Designing a minibinder against a bacterial NifU domain protein

The target is a bacterial NIF system FeS cluster assembly NifU N-terminal domain-containing protein.

Target sequence: MDLEVLKIASNTENHKIIDNHTHISKQKNPLCGDEMEITLKVKNEKIVDFGYRCKSCVYCQAAVSLLSRKSINKPITKIKELISLALPFFEKNNDPFQKEWSVFNKLFDIKNVSRKECLILPFRTLSKALKL

Starting binder: GVRLEPFFLDFMRHLLDFLVENHPDVFGDDKDVIELMKLVAKGDDAEKMLLKVKRLLKKVENHPEREKYEDIIEVFKTMKKLIENDIEEQRRN

All structures and outcomes here are computed predictions, not laboratory measurements.

With the starting binder as the reference, what happens on changing arginine 66 to lysine? Arg66 sits in the binder's helix 4 and has no steady contact with the target.

Prediction: The variant ranks about the same, so the reference stays. Lys66 is also out of contact, which probably explains the result, although binder Pro6 now meets target Lys55.

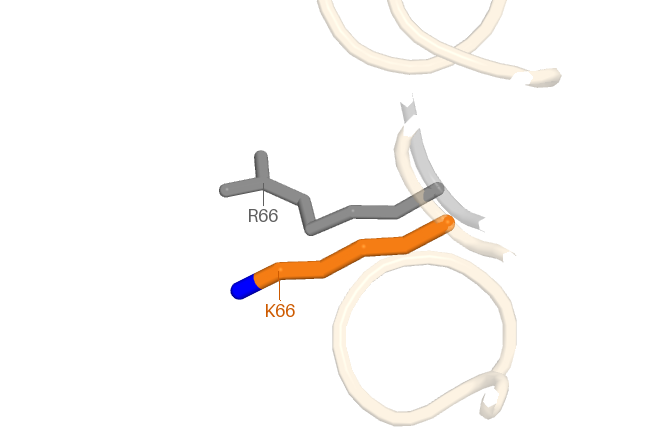
Arginine 66 to lysine, with the old side chain gray and the new one orange; target residues, blue in close-ups, are too distant to appear here. Each close-up shows one of several predicted models, with close polar atoms joined by dashes; some don't hold up in repeat predictions, and the text doesn't count them.

How does the binder respond to changing threonine 78 to tyrosine? In helix 4, Thr78 rests against target Ser10.

Prediction: It ranks worse. The binder cannot be placed reliably on the target, perhaps because the ring is too bulky for this spot.

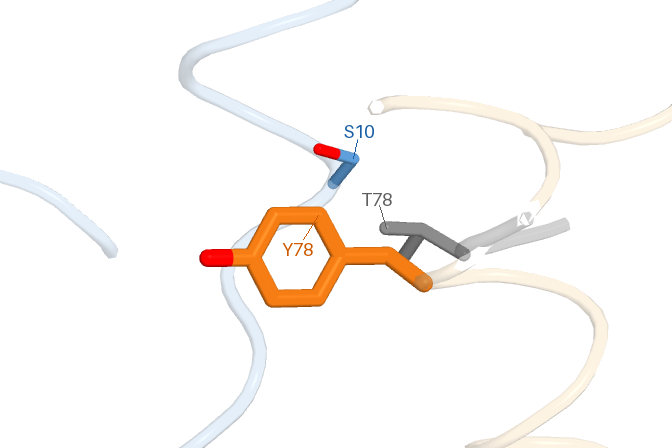
Threonine 78 to tyrosine, with target Ser10.

What about phenylalanine 7 to valine, in helix 1? Phe7 lies against target Thr12, His15 and Gln61, and its backbone hydrogen bonds to that of target Ser56.

Prediction: This variant ranks worse, and its position on the target is uncertain. A short, branched valine probably cannot span the surface the ring covers.

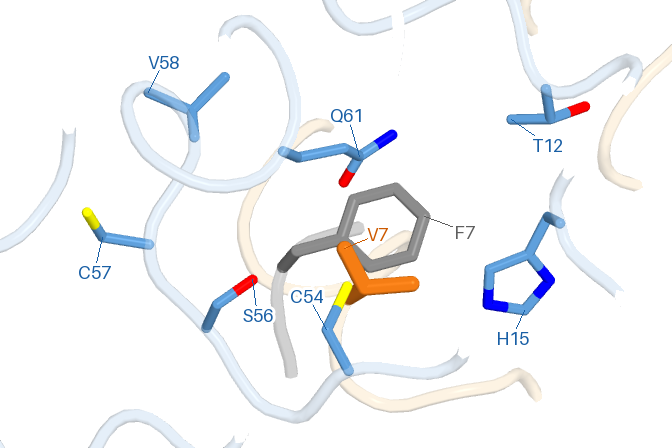
Phenylalanine 7 to valine, with target residues including Thr12, His15, Ser56 and Gln61.

What follows from changing leucine 82 to arginine? Leu82, in helix 4, touches Thr12 in a target loop.

Prediction: The variant ranks far better and becomes the reference. Arg82 hydrogen bonds to target Thr12. Elsewhere, binder Phe7 gains a backbone hydrogen bond to target Gln61, and binder Phe8 and Phe18 reach target Thr12 and Leu6, respectively, while binder Asp10 loses its hold on target Cys57 and Val58. A long, charged side chain seems to suit this polar loop better than a hydrophobic one.

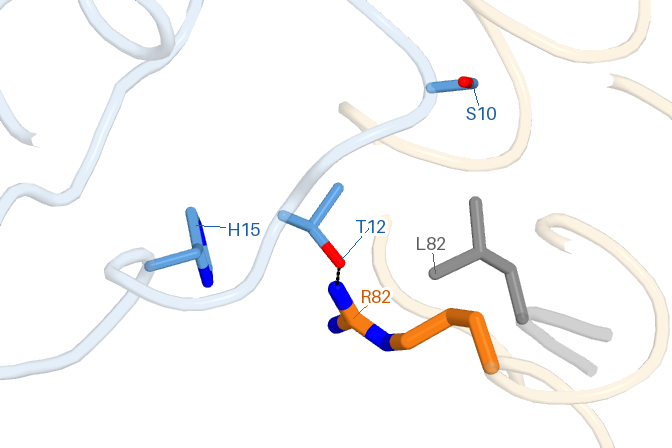
Leucine 82 to arginine, with target Ser10, Thr12 and His15.

How does phenylalanine 7 to serine compare? In the reference, Phe7 contacts target Thr12, His15, Cys54 and Gln61.

Prediction: The mutation is predicted to destabilize the complex. Ser7 hydrogen bonds to the backbone of target Cys54 and Ser56 and keeps the backbone bond to Gln61, but binder Phe8 and Arg82 lose their interactions with target Thr12. Together with valine, this suggests that the ring's broad packing matters more than added hydrogen bonds.

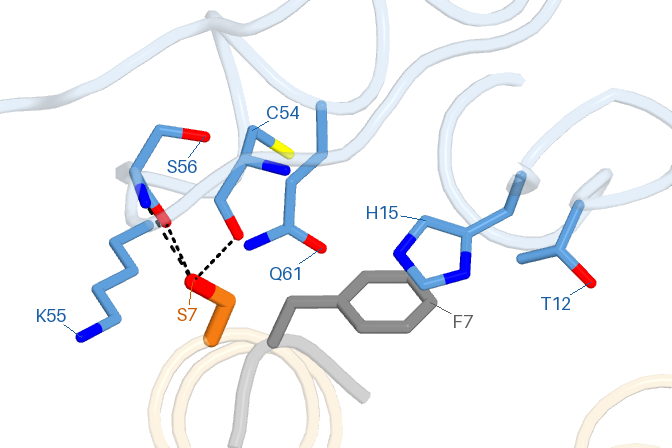
Phenylalanine 7 to serine, with target residues including Cys54, Ser56 and Gln61.

What is the effect of phenylalanine 11 to leucine? From helix 1, Phe11 presses against Leu6, Ala9 and Ser10 on a target helix.

Prediction: The design ranks worse. Leu11 keeps target Ala9 and reaches Gln61 but leaves Leu6 and Ser10, and binder Phe7 and Phe8 also lose contacts. Leucine is hydrophobic too, but apparently has the wrong size or shape.

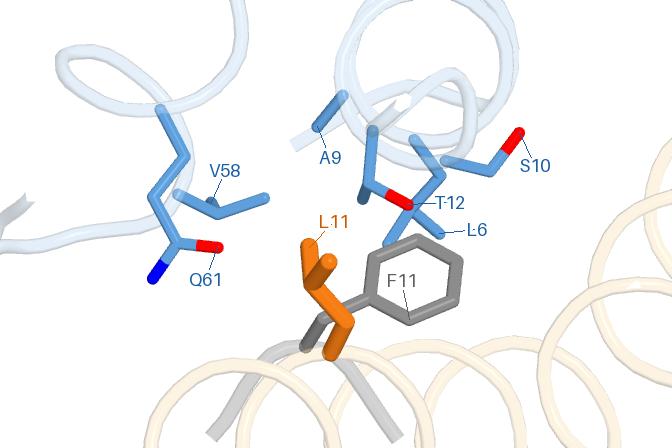
Phenylalanine 11 to leucine, with target residues including Leu6, Ala9, Ser10 and Gln61.

What if the mutation is valine 75 to glutamate? Val75, in helix 4, sits against target Lys7.

Prediction: It ranks far worse. Glu75 still touches target Lys7 and adds a hydrogen bond to Ser10, but the reference's salt bridge from binder Glu74 to that lysine disappears. Binder Ile72 and Phe8 also part from target Leu3 and Thr12. A charge may be costly in this packed position, with acidic binder residues already nearby.

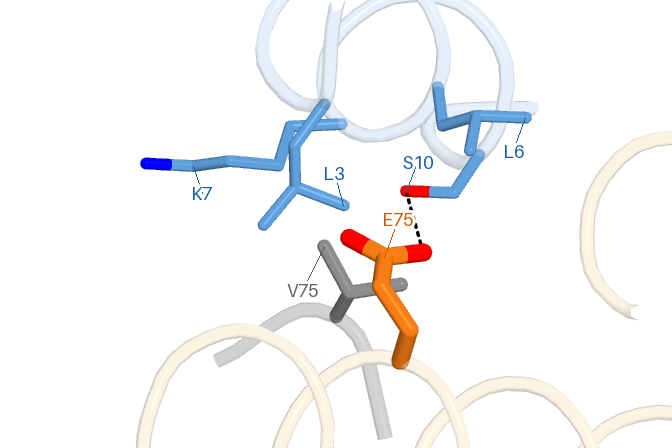
Valine 75 to glutamate, with target Leu3, Leu6, Lys7 and Ser10.

Where does phenylalanine 8 to leucine rank? Phe8 belongs to helix 1 and leans on target Thr12.

Prediction: Far worse than the reference. Leu8 makes no lasting target contact, and both the salt bridge from binder Glu74 to target Lys7 and the hydrogen bond from binder Arg82 to target Thr12 are lost. The ring's reach may help seat both binder helices.

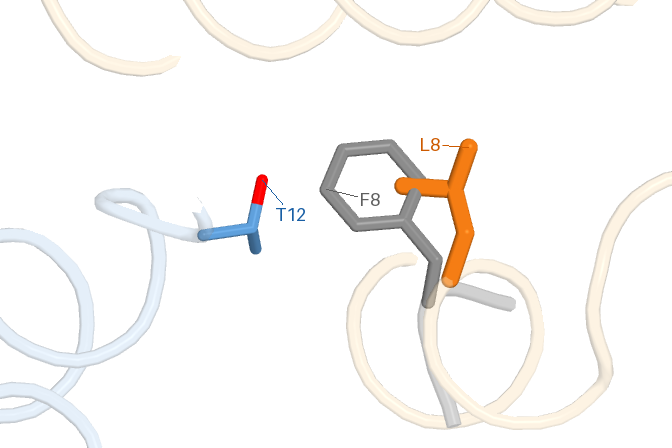
Phenylalanine 8 to leucine, with target Thr12.

What comes of changing arginine 82 to methionine? Arg82 donates a hydrogen bond from helix 4 to target Thr12.

Prediction: This is predicted to destabilize the complex greatly. Met82 touches Thr12 without the bond, binder Phe7 and Phe8 lose that threonine, and binder Phe7 and Asp10 regain some starting contacts. Since methionine is long and flexible, length alone seems insufficient here.

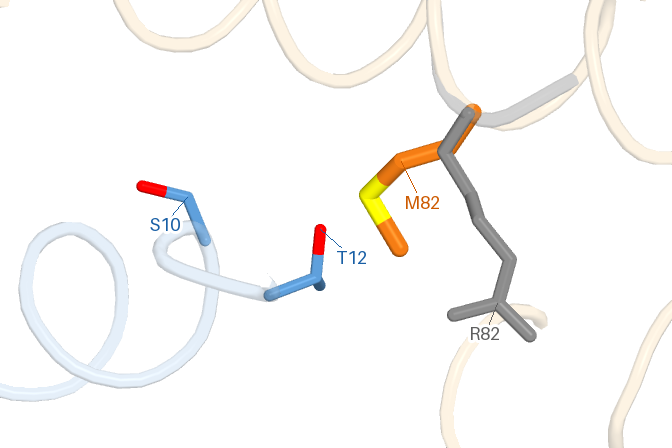
Arginine 82 to methionine, with the old binder laid onto the new pose beside target Ser10 and Thr12.

How does aspartate 71 to glutamine fare? Asp71, in helix 4, touches target Leu3 and Lys7 and forms a salt bridge with the lysine.

Prediction: The variant ranks far worse. Gln71 retains only target Leu3, while binder Phe8 and Leu15 come away from target Thr12 and Leu6. Losing the charge pairing is the likely cause.

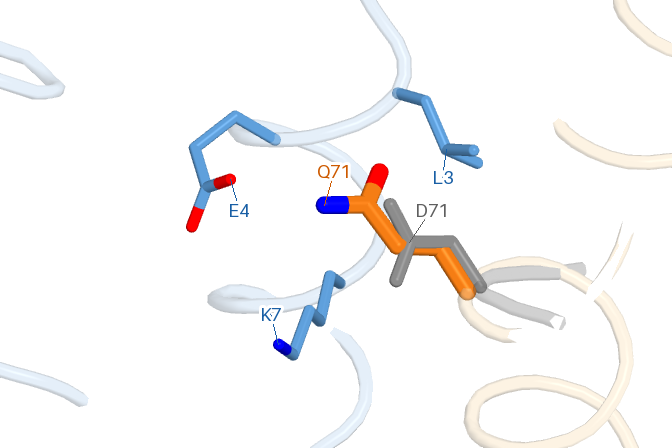
Aspartate 71 to glutamine, with target Leu3, Glu4 and Lys7.

What about glutamate 5 to serine, in a binder loop? Glu5 forms a salt bridge with Arg53 on a target strand.

Prediction: The mutation is predicted to strongly destabilize the complex. Ser5 finds no steady partner, and binder Phe8 and Leu15 again lose their packing. The salt bridge may anchor this end of the binder in a way that short, neutral serine cannot.

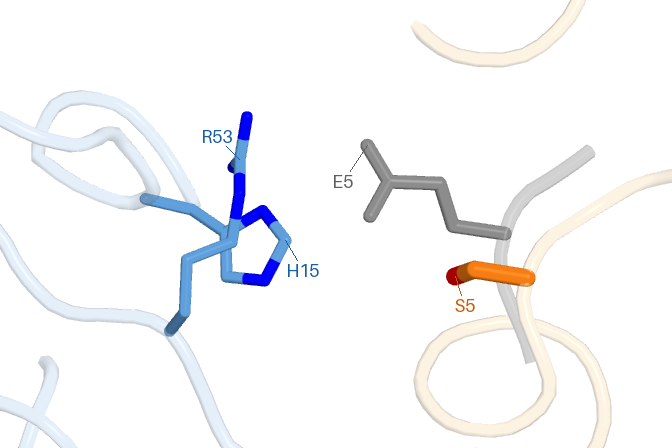
Glutamate 5 to serine, with target His15 and Arg53.

What does changing phenylalanine 18 to leucine do? Phe18, farther along helix 1, covers target Leu3 and Leu6.

Prediction: The result ranks far worse, with no dependable bound arrangement to inspect. These hydrophobic target residues plausibly need the larger ring to cover them.

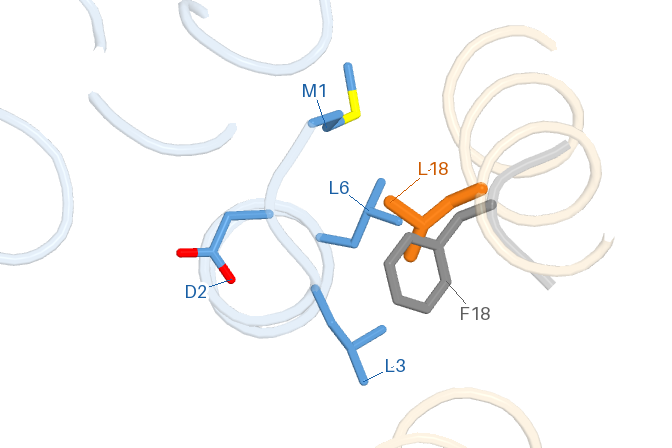
Phenylalanine 18 to leucine, with target Met1, Asp2, Leu3 and Leu6.

And phenylalanine 11 to lysine? The helix 1 ring being replaced contacts target Leu6, Ala9 and Ser10.

Prediction: Lysine ranks far worse, and the modelled complex is too uncertain to give contacts. Burying a charge against a mostly nonpolar patch is probably unfavorable.

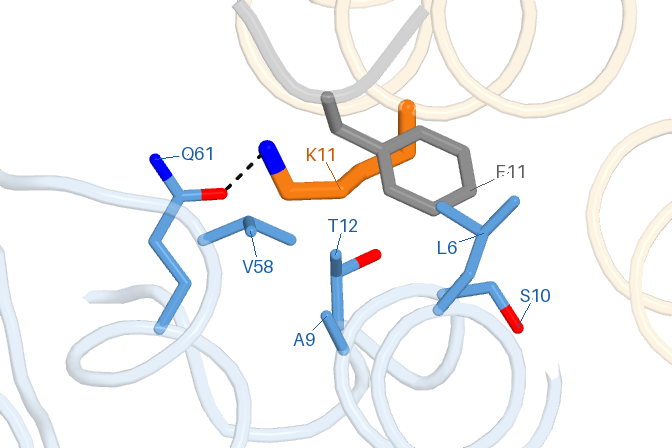
Phenylalanine 11 to lysine, with target residues including Leu6, Ala9 and Ser10.

What is the effect of threonine 78 to asparagine? Thr78, in helix 4, touches target Ser10 without a hydrogen bond.

Prediction: The mutation is predicted to stabilize the complex and joins Arg82 in the new reference. Asn78 both touches target Ser10 and hydrogen bonds to it. Binder Val75 also reaches that serine, while binder Glu74 trades its salt bridge with target Lys7 for packing. A compact amide seems to offer a polar partner without tyrosine's bulk.

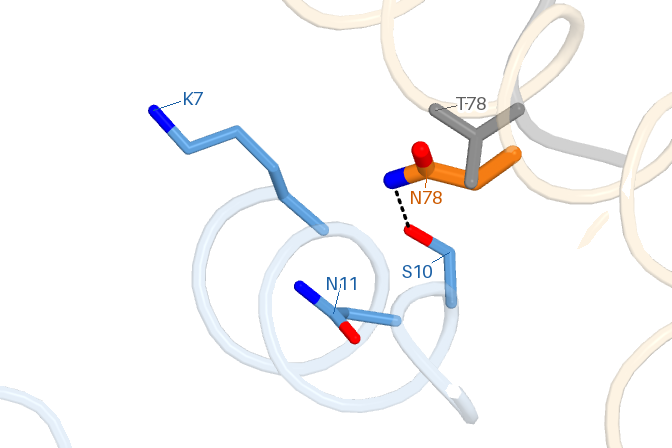
Threonine 78 to asparagine, with target Lys7, Ser10 and Asn11.

How does phenylalanine 11 to leucine behave with Asn78 in the binder? Phe11 still lies against target Leu6, Ala9 and Ser10.

Prediction: Again it ranks worse. Leu11 meets target Ala9, Val58 and Gln61, and binder Phe7 and Phe8 lose contacts as before. The repeat supports a need for the ring's coverage of the target helix.

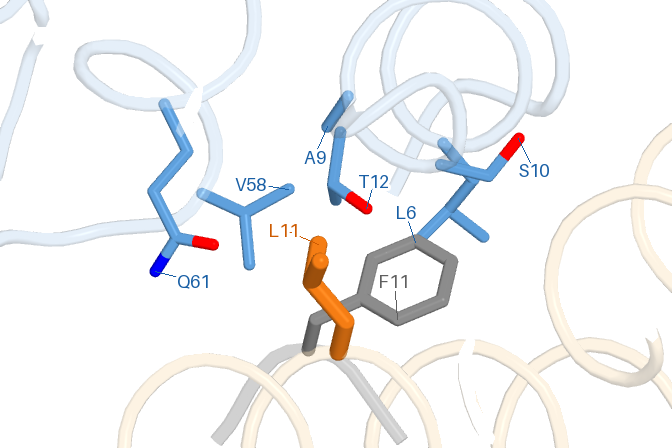
Phenylalanine 11 to leucine, with target residues including Leu6, Ala9, Val58 and Gln61.

What happens on changing arginine 82 to lysine? In this reference, Arg82 extends from helix 4 to touch and hydrogen bond with target Thr12 and His15.

Prediction: The ranking is essentially unchanged, and arginine stays. Lys82 simply rests against target Thr12. Since lysine serves where leucine and methionine rank far worse than arginine, a positive, polar tip may matter more than any particular hydrogen bond.

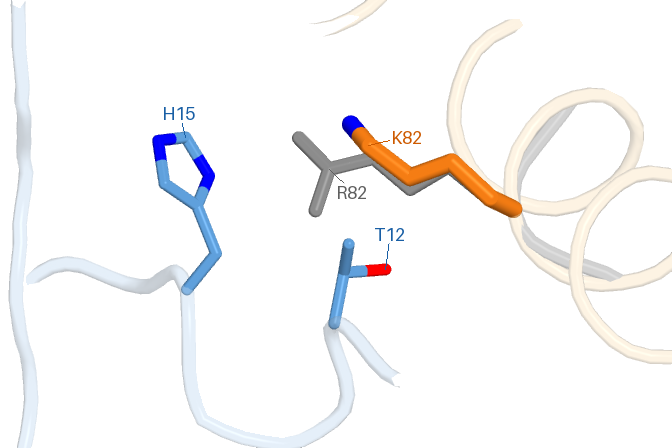
Arginine 82 to lysine, with target Thr12 and His15.

How does isoleucine 72 to tryptophan compare? Ile72, in helix 4, contacts target Leu3.

Prediction: Tryptophan ranks worse. It touches the same leucine, so the contacts do not explain the result.

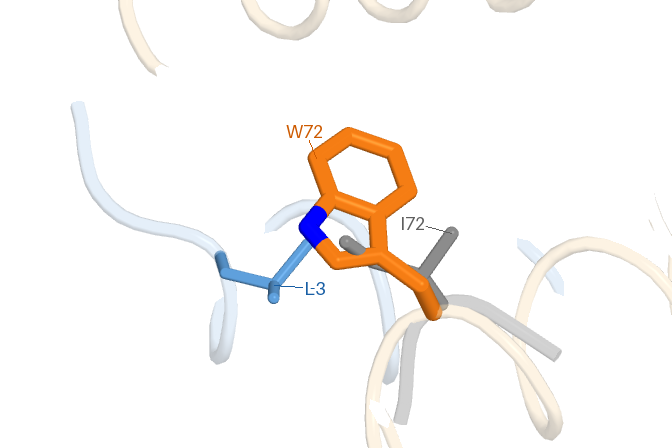
Isoleucine 72 to tryptophan, with target Leu3.

What follows from changing aspartate 10 to glutamate? Asp10, in helix 1, only grazes target Ser56, Cys57, Val58 and Gln61.

Prediction: The variant ranks about level with the reference and is not kept. Glu10 brushes the same residues except Gln61, and such loose contact probably accommodates either acid.

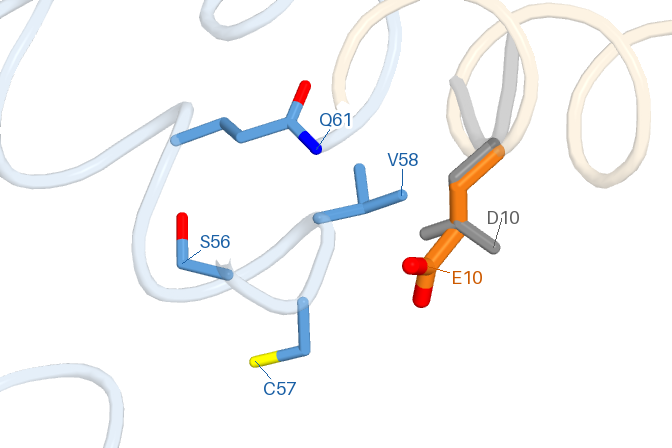
Aspartate 10 to glutamate, with target Ser56, Cys57, Val58 and Gln61.

What about glutamate 74 to aspartate? Glu74, in helix 4, lies against target Lys7.

Prediction: There is little change in rank, so glutamate remains. Asp74 forms a salt bridge with that lysine, which may just offset the packing it gives up.

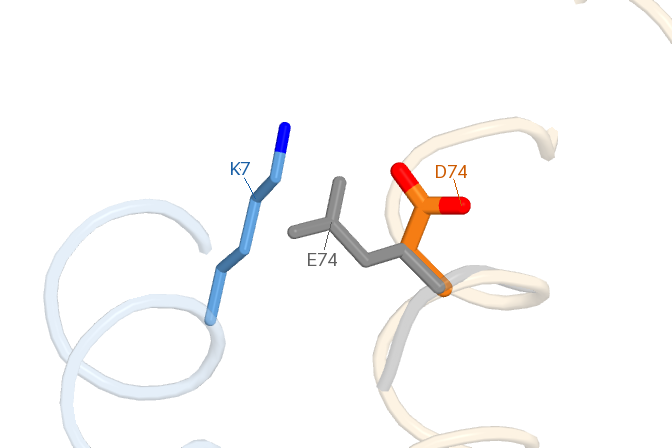
Glutamate 74 to aspartate, with target Lys7.

The best design overall carries leucine 82 to arginine and threonine 78 to asparagine. It ranks far better than the start, and its interface is predicted with confidence.

Final binder: GVRLEPFFLDFMRHLLDFLVENHPDVFGDDKDVIELMKLVAKGDDAEKMLLKVKRLLKKVENHPEREKYEDIIEVFKNMKKRIENDIEEQRRN

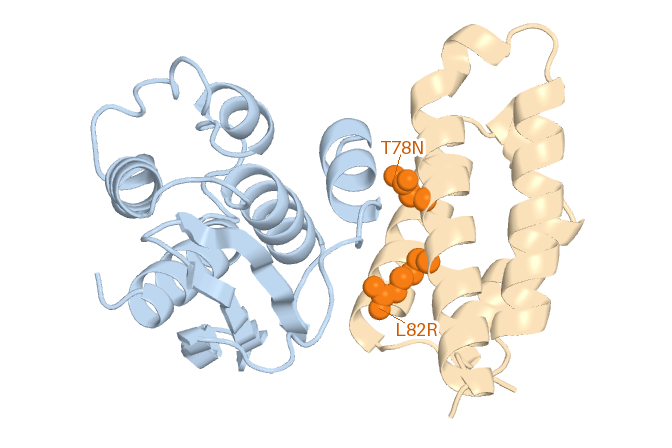
The final complex, with the target pale blue, the binder pale orange and side chains that differ from the start as orange spheres.

Against this target, the predictions favor an aromatic face on binder helix 1. Phe7 and Phe8 meet the target loop around Thr12, while binder Phe11 and Phe18 cover the target helix from Leu3 to Ser10. They also favor acids at binder positions 5 and 71, paired with target Arg53 and Lys7. Along binder helix 4, they prefer modest hydrophobic side chains at 72 and 75, a compact hydrogen bonding residue at 78 facing target Ser10, and arginine or lysine at 82 beside target Thr12.

Binder positions 10, 66 and 74 tolerate the swaps tried, each of which preserves charge. The predictions argue against shrinking the interface phenylalanines, neutralizing positions 5 or 71, placing lysine at 11 or glutamate at 75, putting large rings at 72 or 78, and making 82 hydrophobic. An added hydrogen bond is no guarantee of a better rank when packing is lost around it.